Target, a ferritin-like protein from the Terrabacteria group: MKLEKEFNEYLADMAVLSIKISNLHWNVVGKNFLAVHKYTEAEYEKAQERMDEVAELIRMFGLVPASTMAEYLQLAHVKEVPSKQYTCAEVLDTLLSDLELVRKTATDLRNAADEEGWFSTVDLLEDHVNDYNKQIWMIKAMLTE

Starting binder, an antibody Fv: VH: QVQLQQSRAELARPGASVKMSCKASGYTFTKARMQWVKQRPGQALEWIGYIEPEDGKTKNNQKFKDKATLTADKSSSTAYMQLSSLTSDDSAVYYCARGGGGLNYWGQGTTLTVSS VL: DIVLTQSPAILSVTPGDSVSLSCRASQSIGDNLHWYQQRSHESPRLLITYATKLKSGIPSRFSGNGSGTDFTLNINSVETEDFGMYFCQQRPNKIWTFGGGTKLEIK

Modelled complex:
């Protein structure tokens, strides 16, 4: 499969991001706690859904996806953060940066799949990019004074 | 090289039906959606719908829901479009095309003329 | 449904001129906008995908920009082979919509 490495890196980003957002979700504090806590719950659920979709895409090409935590930590471009308390602003800033990173990755893969004529892959990645655009818009709105 | 070869021009009467074809070569037919597009003389392109050749799943522009029926034959790598209950508004060039984000391969077009 | 509005309807230029063709979407479509050229009596040809990506084999004098609702196709130093119709197209909701077209003609 062309782009196998890049799809496994994107899969690893989803896996790492799923846990990273959970850390932010559990450890957020501040006056906007309830809104940010609920928002981050939706966000780690989205990351888990995308992880499954990308892994199954790799399987549909007849390949075995990266499937271990060790592989995910090696492949991912998303970086973990320490287990500690975070303010609502810190949570939103961290998530914004990560979503911008993975949006770029998804966009690059969408464009590459389009050049290959992989129609269902393009459809999946278009959905991811559209969702990232909405998620980023929502975070920027929450960060606006 | 990717080629989409469409059937010859058609002349039909109002109320009739016509079935036109699009034979694909140079790629795996079942790996890409086949799009159908209408263009009246001097007019814009209008999306009719697509078919997924692997399982026969279709999606049509609502405007063409009762007008166009899309099918595919995997063994011959050929997509078909049937237009029913023809009127003079159906006189146009019809293209098949394929692609991902954009339509990067197009057939030569099939001209349909509907006249009484 | 998303409506794509192209302007101008007709653009008359001399070979060597540089031109810009506009496509406006009725609501945001992100970068999911594609540009086609159609010469007389020919099938459309894809020039640009995802607003800015020039397709392989298309001359570098073509470029695209924009996102959201406002998109532009640029042609630097128009050549005689560039005259014809130009269409924009979108699909982010899995419904394919074409603009009305801009005719590029010799002055």
């Amino acid at each position: 499969m062309k782009l196998e490495k890049e799809f496994n890196e994107y899969l690893a980003d989803m896996a790492v991001l799923s846990i990273k957002i959970s850390n932010l979700h559990w450890n957020v504090v501040g006056k906007n706690f309830l809104a940010v806590h609920k928002y981050t719950e939706a966000e780690y659920e989205k990351a888990q859904e995308r992880m499954d979709e990308v892994a199954e895409l790799i399987r549909m090409f007849g390949l075995v996806p990266a499937s271990t935590m060790a592989e995910y930590l090696q492949l991912a471009h998303v970086k973990e953060v320490p287990s500690k308390q975070y303010t609502c602003a810190e949570v939103l800033d961290t998530l914004l940066s990560d979503l911008e990173l993975v949006r770029k990755t998804a966009t690059d893969l969408r464009n590459a799949a389009d050049e290959e004529g992989w129609f269902s892959t393009v459809d999946l990645l278009e959905d991811h990019v559209n969702d990232y655009n909405k998620q980023i818009w929502m975070i920027k709105a929450m960060l606006t004074e | 090289q990717v080629q989409l070869q469409q059937s010859r021009a058609e002349l039909a009467r109002p109320g009739a039906s016509v079935k036109m074809s699009c034979k694909a070569s140079g790629y795996t037919f079942t790996k890409a959606r086949m799009q159908w597009v209408k263009q009246r003389p001097g007019q814009a392109l209008e999306w009719i719908g697509y078919i997924e050749p692997e399982d026969g799943k279709t999606k049509n522009n609502q405007k063409f829901k009762d007008k166009a029926t899309l099918t595919a034959d995997k063994s011959s790598s050929t997509a078909y479009m049937q237009l029913s209950s023809l009127t003079s508004d159906d006189s146009a060039v019809y293209y098949c095309a394929r692609g991902g984000g954009g339509l990067n391969y197009w057939g030569q077009g099939t001209t349909l003329t509907v006249s009484s | 449904d998303i409506v794509l509005t192209q302007s101008p309807a007709i653009l008359s230029v001399t070979p060597g001129d540089s031109v810009s063709l506009s496509c406006r979407a009725s609501q945001s479509i992100g970068d999911n906008l594609h540009w086609y050229q159609q010469r007389s009596h020919e099938s459309p040809r894809l020039l640009i995908t995802y607003a800015t990506k020039l397709k392989s084999g298309i001359p570098s004098r073509f470029s695209g920009n924009g996102s959201g609702t406002d998109f532009t196709l640029n042609i630097n130093s128009v050549e005689t082979e560039d005259f014809g119709m130009y269409f924009c197209q979108q699909r982010p909701n899995k419904i394919w919509t074409f603009g009305g077209g801009t005719k590029l003609e010799i002055k």

The site on the target is mostly helical and rich in acids. Asp114, Glu115 and Glu116 lead into a short loop at Gly117 and Trp118, followed by a helix carrying Phe119, Asp123, Glu126 and Asp127. At the start, the heavy chain meets target Asp114, Phe119 and Asp123, while the light chain engages Arg110 and several of the acids.

Numbering runs sequentially along each chain and follows no antibody scheme. All structures and effects on binding here come from computational prediction, not laboratory measurement. Each candidate makes one replacement in the parent sequence, the best design so far.

## Heavy-chain Arg33Ser

We begin with Arg33Ser in CDR-H1, and the prediction is enhanced binding. Arginine's salt bridge to target Asp123 gives way to serine resting against target Phe119. Heavy-chain Tyr50 also reaches that ring, while heavy-chain Ala32 meets target Gly117 and heavy-chain Arg98 hydrogen-bonds to the target's Glu115 backbone. A shorter side chain probably lets the heavy chain settle closer. This becomes the parent sequence.

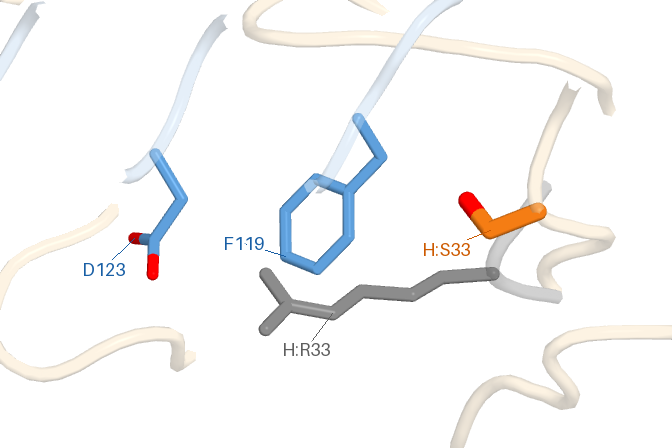
Heavy-chain Arg33Ser, with the old side chain gray, the new one orange, and target Phe119 and Asp123 blue. Here and below, any dashes link polar atoms that lie close in one sampled model; a bond that most other predictions lack is treated as absent in the text.

## Heavy-chain Ala32Ser

After Ala32Ser, the binder shows a predicted gain in affinity over the parent sequence. Alanine simply lies against target Gly117, whereas serine hydrogen-bonds to its backbone. A small hydroxyl seems well suited to a loop with accessible backbone groups. The replacement is kept.

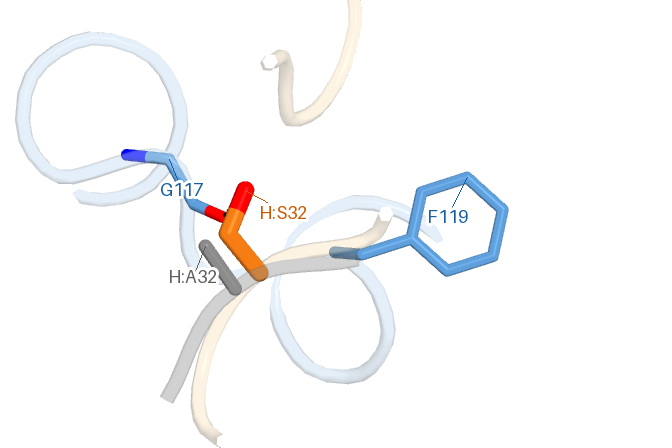
Heavy-chain Ala32Ser with target Gly117 and Phe119.

## Heavy-chain Asn104Gln

Adding Asn104Gln to CDR-H3 should leave modelled binding about the same. Asparagine grazes target Asp114 and Glu115, and the longer glutamine finds no lasting partner. The backbone hydrogen bond from heavy-chain Gly102 to target Asp114 also goes, at no evident cost. Asparagine stays.

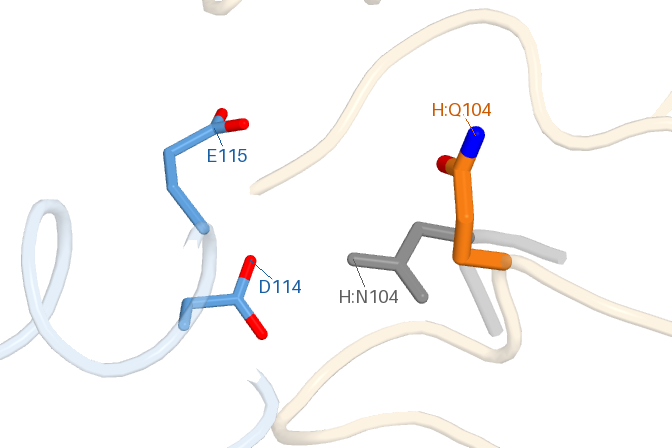
Heavy-chain Asn104Gln with target Asp114 and Glu115.

## Heavy-chain Gly100Phe

For Gly100Phe in CDR-H3, the prediction is greatly reduced binding. Glycine skims target Asp114, Gly117, Trp118, Phe119 and Val122. Phenylalanine presses against target Phe119, Val122 and Asp123, but light-chain Arg91 and Lys94 lose contacts with Asp123, and heavy-chain Glu52 loses its hydrogen bond to target Ser120. The ring probably wedges a close fit apart, and it is discarded.

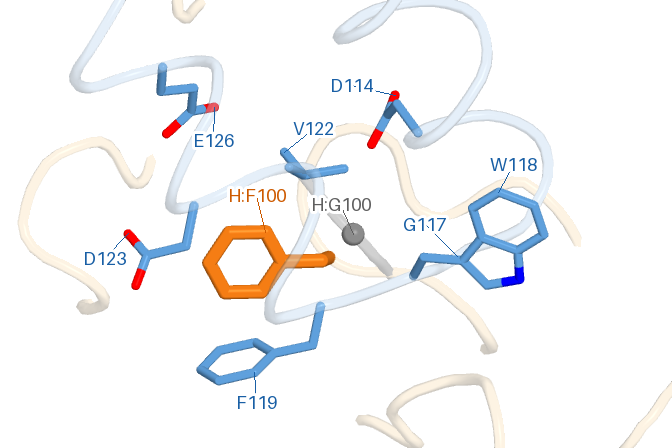
Heavy-chain Gly100Phe with target residues including Phe119, Val122 and Asp123.

## Heavy-chain Gln35Leu

After Gln35Leu in CDR-H1, predicted affinity falls below that of the parent sequence. Glutamine brushes target Phe119, while leucine makes no persistent contact. So faint a contact does not readily explain the loss. Glutamine is retained.

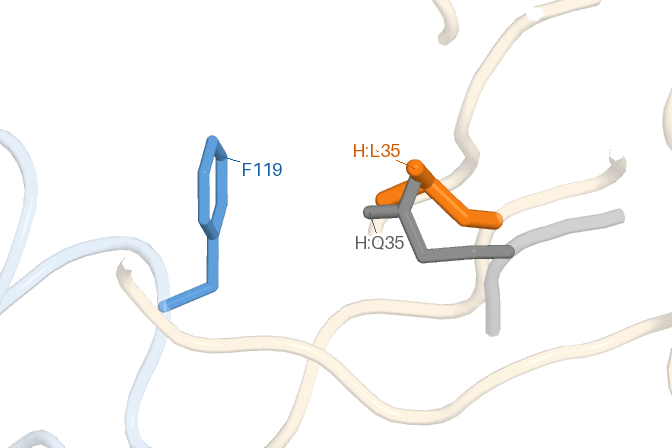
Heavy-chain Gln35Leu with target Phe119.

## Heavy-chain Gly102Ala

Adding Gly102Ala to CDR-H3 is expected to tighten binding. The backbone hydrogen bond to target Asp114 survives, and heavy-chain Arg98 and Asn104 gain hydrogen bonds to the target backbone at Glu116 and Asp114, respectively. Alanine is less flexible than glycine and may steady the loop in a useful shape. It joins the parent sequence.

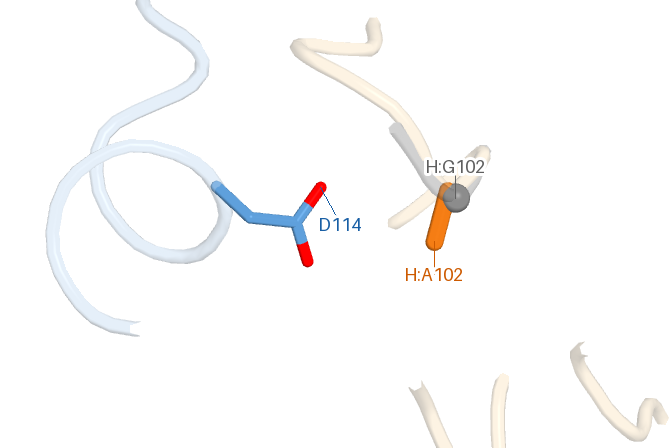
Heavy-chain Gly102Ala with target Asp114.

## Heavy-chain Tyr50Ala

Next is Tyr50Ala in CDR-H2, predicted to reduce binding. Tyrosine lies against target Phe119, which alanine cannot reach, and heavy-chain Lys31 loses its backbone hydrogen bond to the same residue. New contacts from heavy-chain Ser32 to target Glu116 and Gly117 apparently cannot make up for the lost aromatic packing. Tyrosine stays.

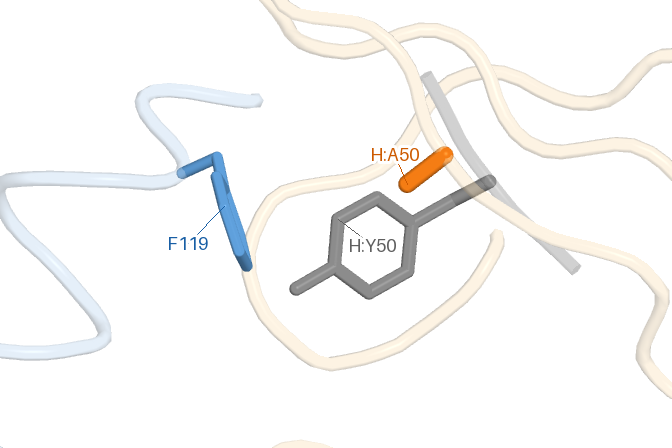
Heavy-chain Tyr50Ala with target Phe119.

## Light-chain Ser56Arg

After Ser56Arg in CDR-L2, computed affinity is on a par with the parent sequence. Serine has no stable partner, whereas arginine forms a salt bridge with target Glu115. The cost of taking both charges from water may cancel their attraction. The replacement is not kept.

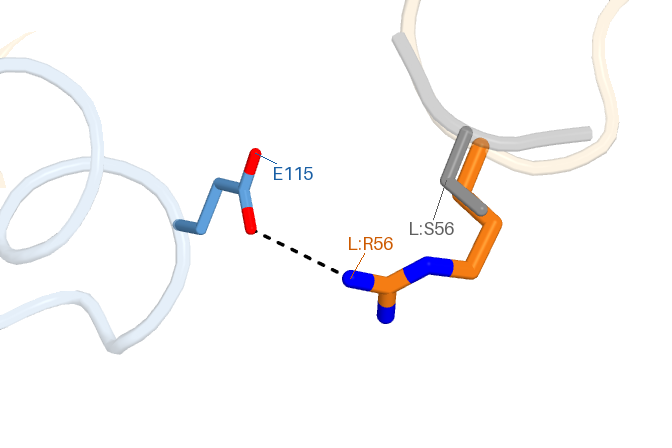
Light-chain Ser56Arg with target Glu115.

## Light-chain Lys55Ala

Adding Lys55Ala should make little difference to predicted binding. Neither residue at this CDR-L2 position holds a contact with the target, so there is presumably little to lose. The parent sequence stands.

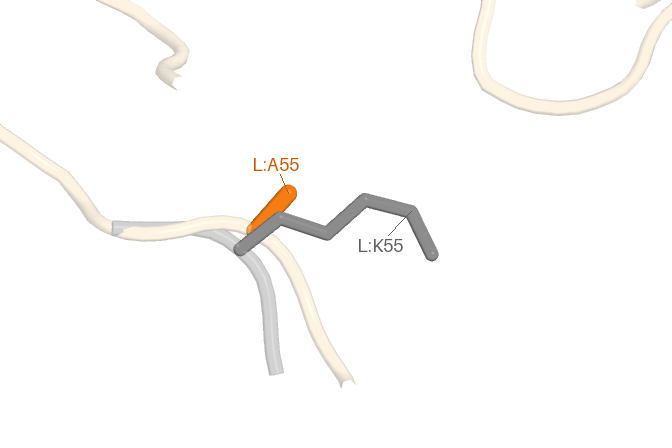
Light-chain Lys55Ala, with no target residue near enough to draw.

## Light-chain Asp31Glu

For Asp31Glu in CDR-L1, the prediction is essentially unchanged binding. Either acid forms a salt bridge with target Arg110. Light-chain Asn32 loses its hydrogen bond to target Glu126 and light-chain Lys94 its salt bridge to target Asp127, with no apparent penalty. Aspartate remains.

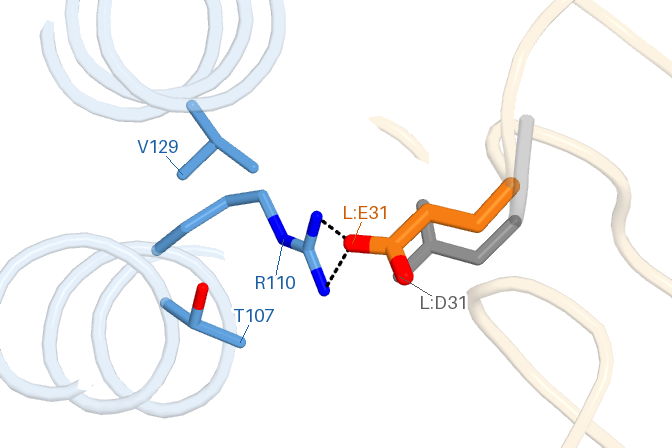
Light-chain Asp31Glu with target Thr107, Arg110 and Val129.

## Light-chain Pro92Arg

After Pro92Arg in CDR-L3, the binder roughly matches the parent sequence in predicted affinity. Unlike proline, arginine reaches the target, hydrogen-bonding to Asn130. However, light-chain Tyr50 shifts its hydrogen bond from target Glu126 to Asp114, light-chain Arg91 loses its salt bridge to Glu126, and light-chain Asp31 comes near that like charge. Gains and losses seem to cancel, and proline stays.

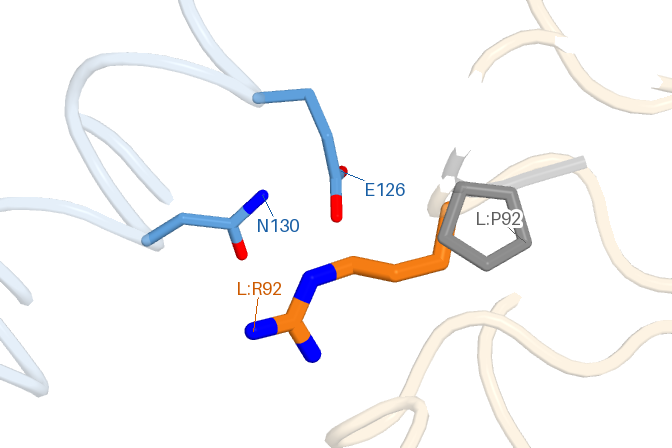
Light-chain Pro92Arg with target Glu126 and Asn130.

## Light-chain Tyr50Thr

Adding Tyr50Thr to CDR-L2 is expected to make binding far weaker. Tyrosine rests against target Arg110 and Asp114 and hydrogen-bonds to Glu126. Threonine is probably too short to span them, although this candidate cannot be placed reliably on the target, so its contacts are unknown. It is discarded.

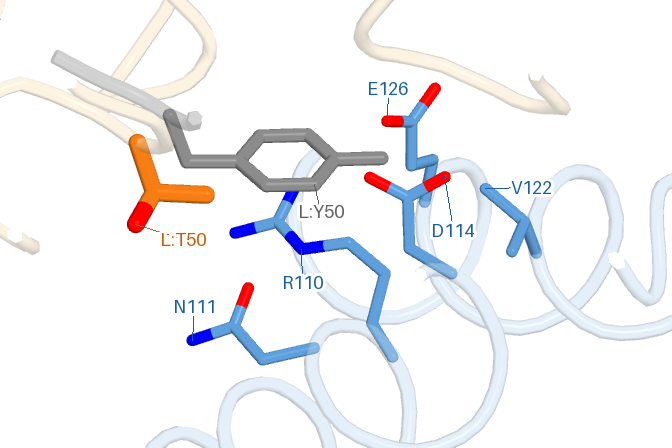
Light-chain Tyr50Thr with target residues including Arg110, Asp114 and Glu126.

## Heavy-chain Gly100Gln

We turn to Gly100Gln, predicted to reduce binding sharply. Where glycine only skims the surface, glutamine contacts target Phe119 and Val122 and hydrogen-bonds to Asp123. Despite some gains elsewhere, packing is lost between heavy-chain Lys31 and target Phe61, heavy-chain Tyr50 and target Phe119, and light-chain Lys94 and target Asp123. A polar side chain thus fares like an aromatic one, suggesting a lack of room. Glycine stays.

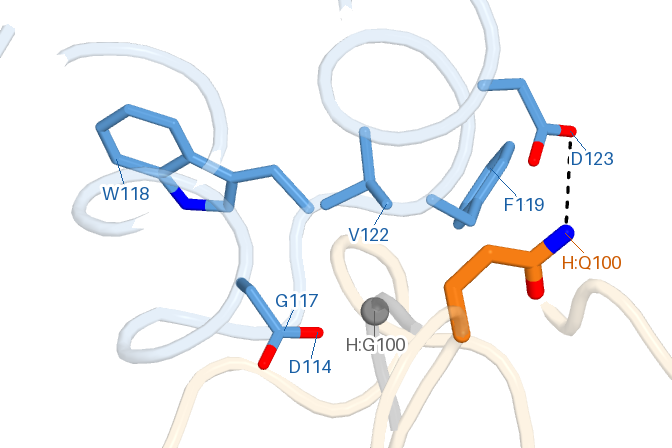
Heavy-chain Gly100Gln with target residues including Phe119, Val122 and Asp123.

## Heavy-chain Ser32Asp

After Ser32Asp, the binder shows a large predicted loss of affinity relative to the parent sequence. The hydrogen bond to target Gly117 gives way to glancing contacts. Heavy-chain Lys31 and Glu52 lose contacts with target Phe119, and heavy-chain Arg98 loses its bond to target Glu115. Aspartate cannot donate a side-chain hydrogen bond as serine does, and nearby target acids may repel it. Serine is retained.

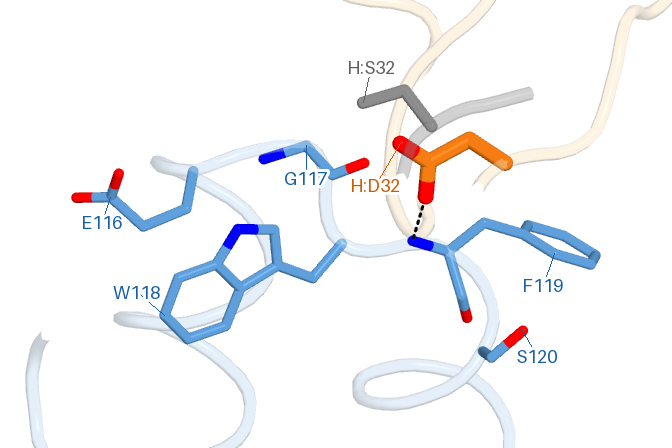
Heavy-chain Ser32Asp with target Glu116 through Ser120.

## Heavy-chain Gly100Asp

Adding Gly100Asp should make modelled binding much weaker. No dependable bound arrangement emerges, so new contacts cannot be read. Crowding where glycine approaches the target would fit every replacement tried here, perhaps compounded by repulsion from target Asp114. The parent sequence is unchanged.

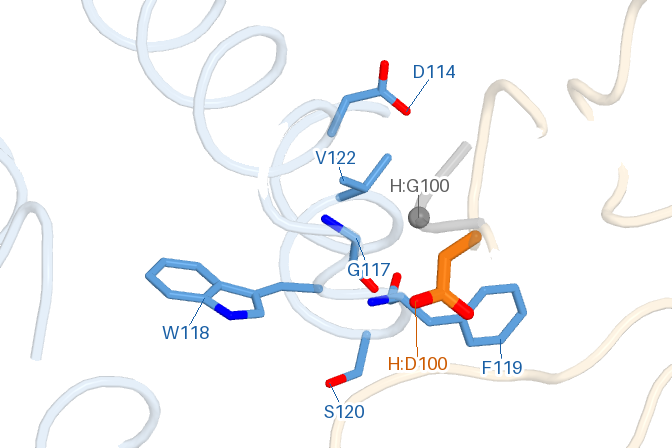
Heavy-chain Gly100Asp laid onto the earlier design's pose, with target residues including Asp114, Phe119 and Val122.

## Light-chain Lys53Asn

For Lys53Asn in CDR-L2, the prediction is no real change in binding. Although lysine forms a salt bridge with target Glu115 in the starting design, in the parent sequence it only grazes Glu115 and Asn111. Asparagine still brushes target Asn111, so little seems at stake. Lysine remains.

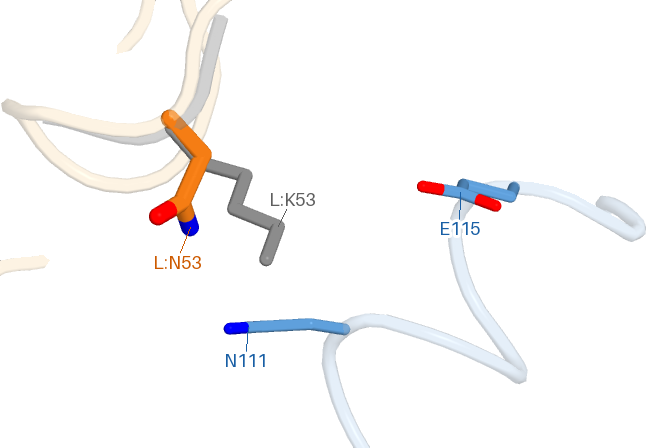
Light-chain Lys53Asn with target Asn111 and Glu115.

## Heavy-chain Ser32Trp

After Ser32Trp, predicted affinity drops far below that of the parent sequence. Tryptophan leans on target Gly117 without serine's hydrogen bond. Heavy-chain Lys31 loses its hold on target Phe61 and Phe119, and heavy-chain Glu52 also leaves Phe119. The bulky ring probably displaces these neighbours, and new contacts by light-chain Lys53 and Lys94 do not compensate. Serine stays.

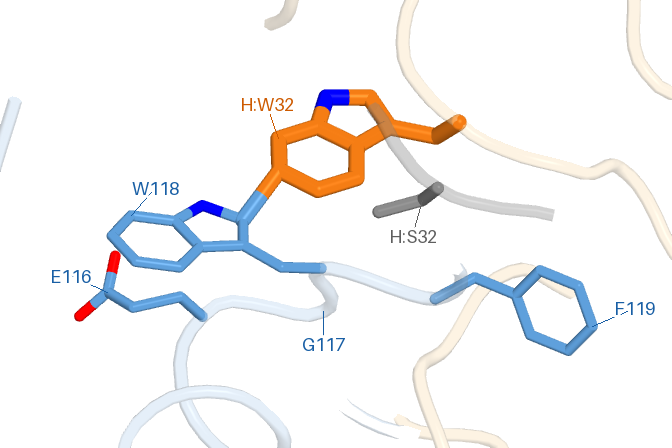
Heavy-chain Ser32Trp with target Glu116 through Phe119.

## What the target asks of a binder

The best design carries heavy-chain Ala32Ser, Arg33Ser and Gly102Ala, and is predicted to bind far better than the start.

Its sequence: VH: QVQLQQSRAELARPGASVKMSCKASGYTFTKSSMQWVKQRPGQALEWIGYIEPEDGKTKNNQKFKDKATLTADKSSSTAYMQLSSLTSDDSAVYYCARGGGALNYWGQGTTLTVSS VL: DIVLTQSPAILSVTPGDSVSLSCRASQSIGDNLHWYQQRSHESPRLLITYATKLKSGIPSRFSGNGSGTDFTLNINSVETEDFGMYFCQQRPNKIWTFGGGTKLEIK

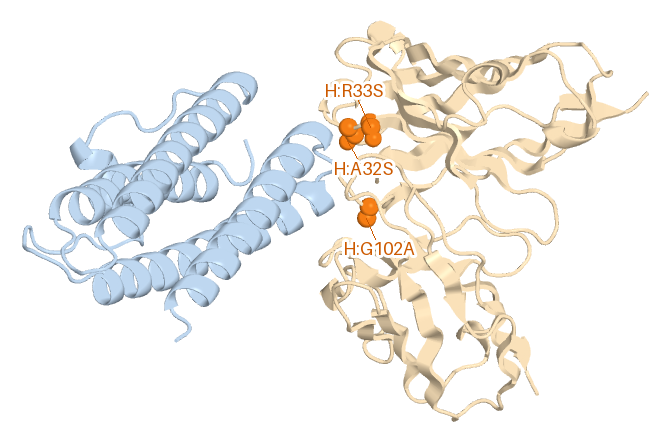
The final complex, with the target pale blue, the binder pale orange, and side chains that differ from the start as orange spheres.

The predictions favor a binder that surrounds target Phe119, here with heavy-chain Ser33, Tyr50 and Glu52, light-chain Trp96, and a backbone hydrogen bond from heavy-chain Lys31. Small heavy-chain residues appear to permit this close approach: serine at 32 and 33, glycine at 100 and alanine at 102. Heavy-chain Ser32, Arg98 and Asn104 hydrogen-bond to the target backbone from Asp114 to Gly117, while the CDR-H3 backbone holds Asp114.

On the light chain, the predictions favor tyrosine at 50, whose ring and hydroxyl span target Arg110, Asp114 and Glu126. Either acid serves at light-chain 31 opposite target Arg110, and light-chain Arg91 and Lys94 supply positive charge for target Asp123, Glu126 and Asp127.

The predictions argue against adding a side chain at heavy-chain 100, placing bulk or negative charge at heavy-chain 32, using leucine at heavy-chain 35, or shrinking Tyr50 in either chain. Extra arginines at light-chain 56 or 92 bring new contacts but no predicted gain, so even on this acidic surface, close fit appears to matter more than added charge.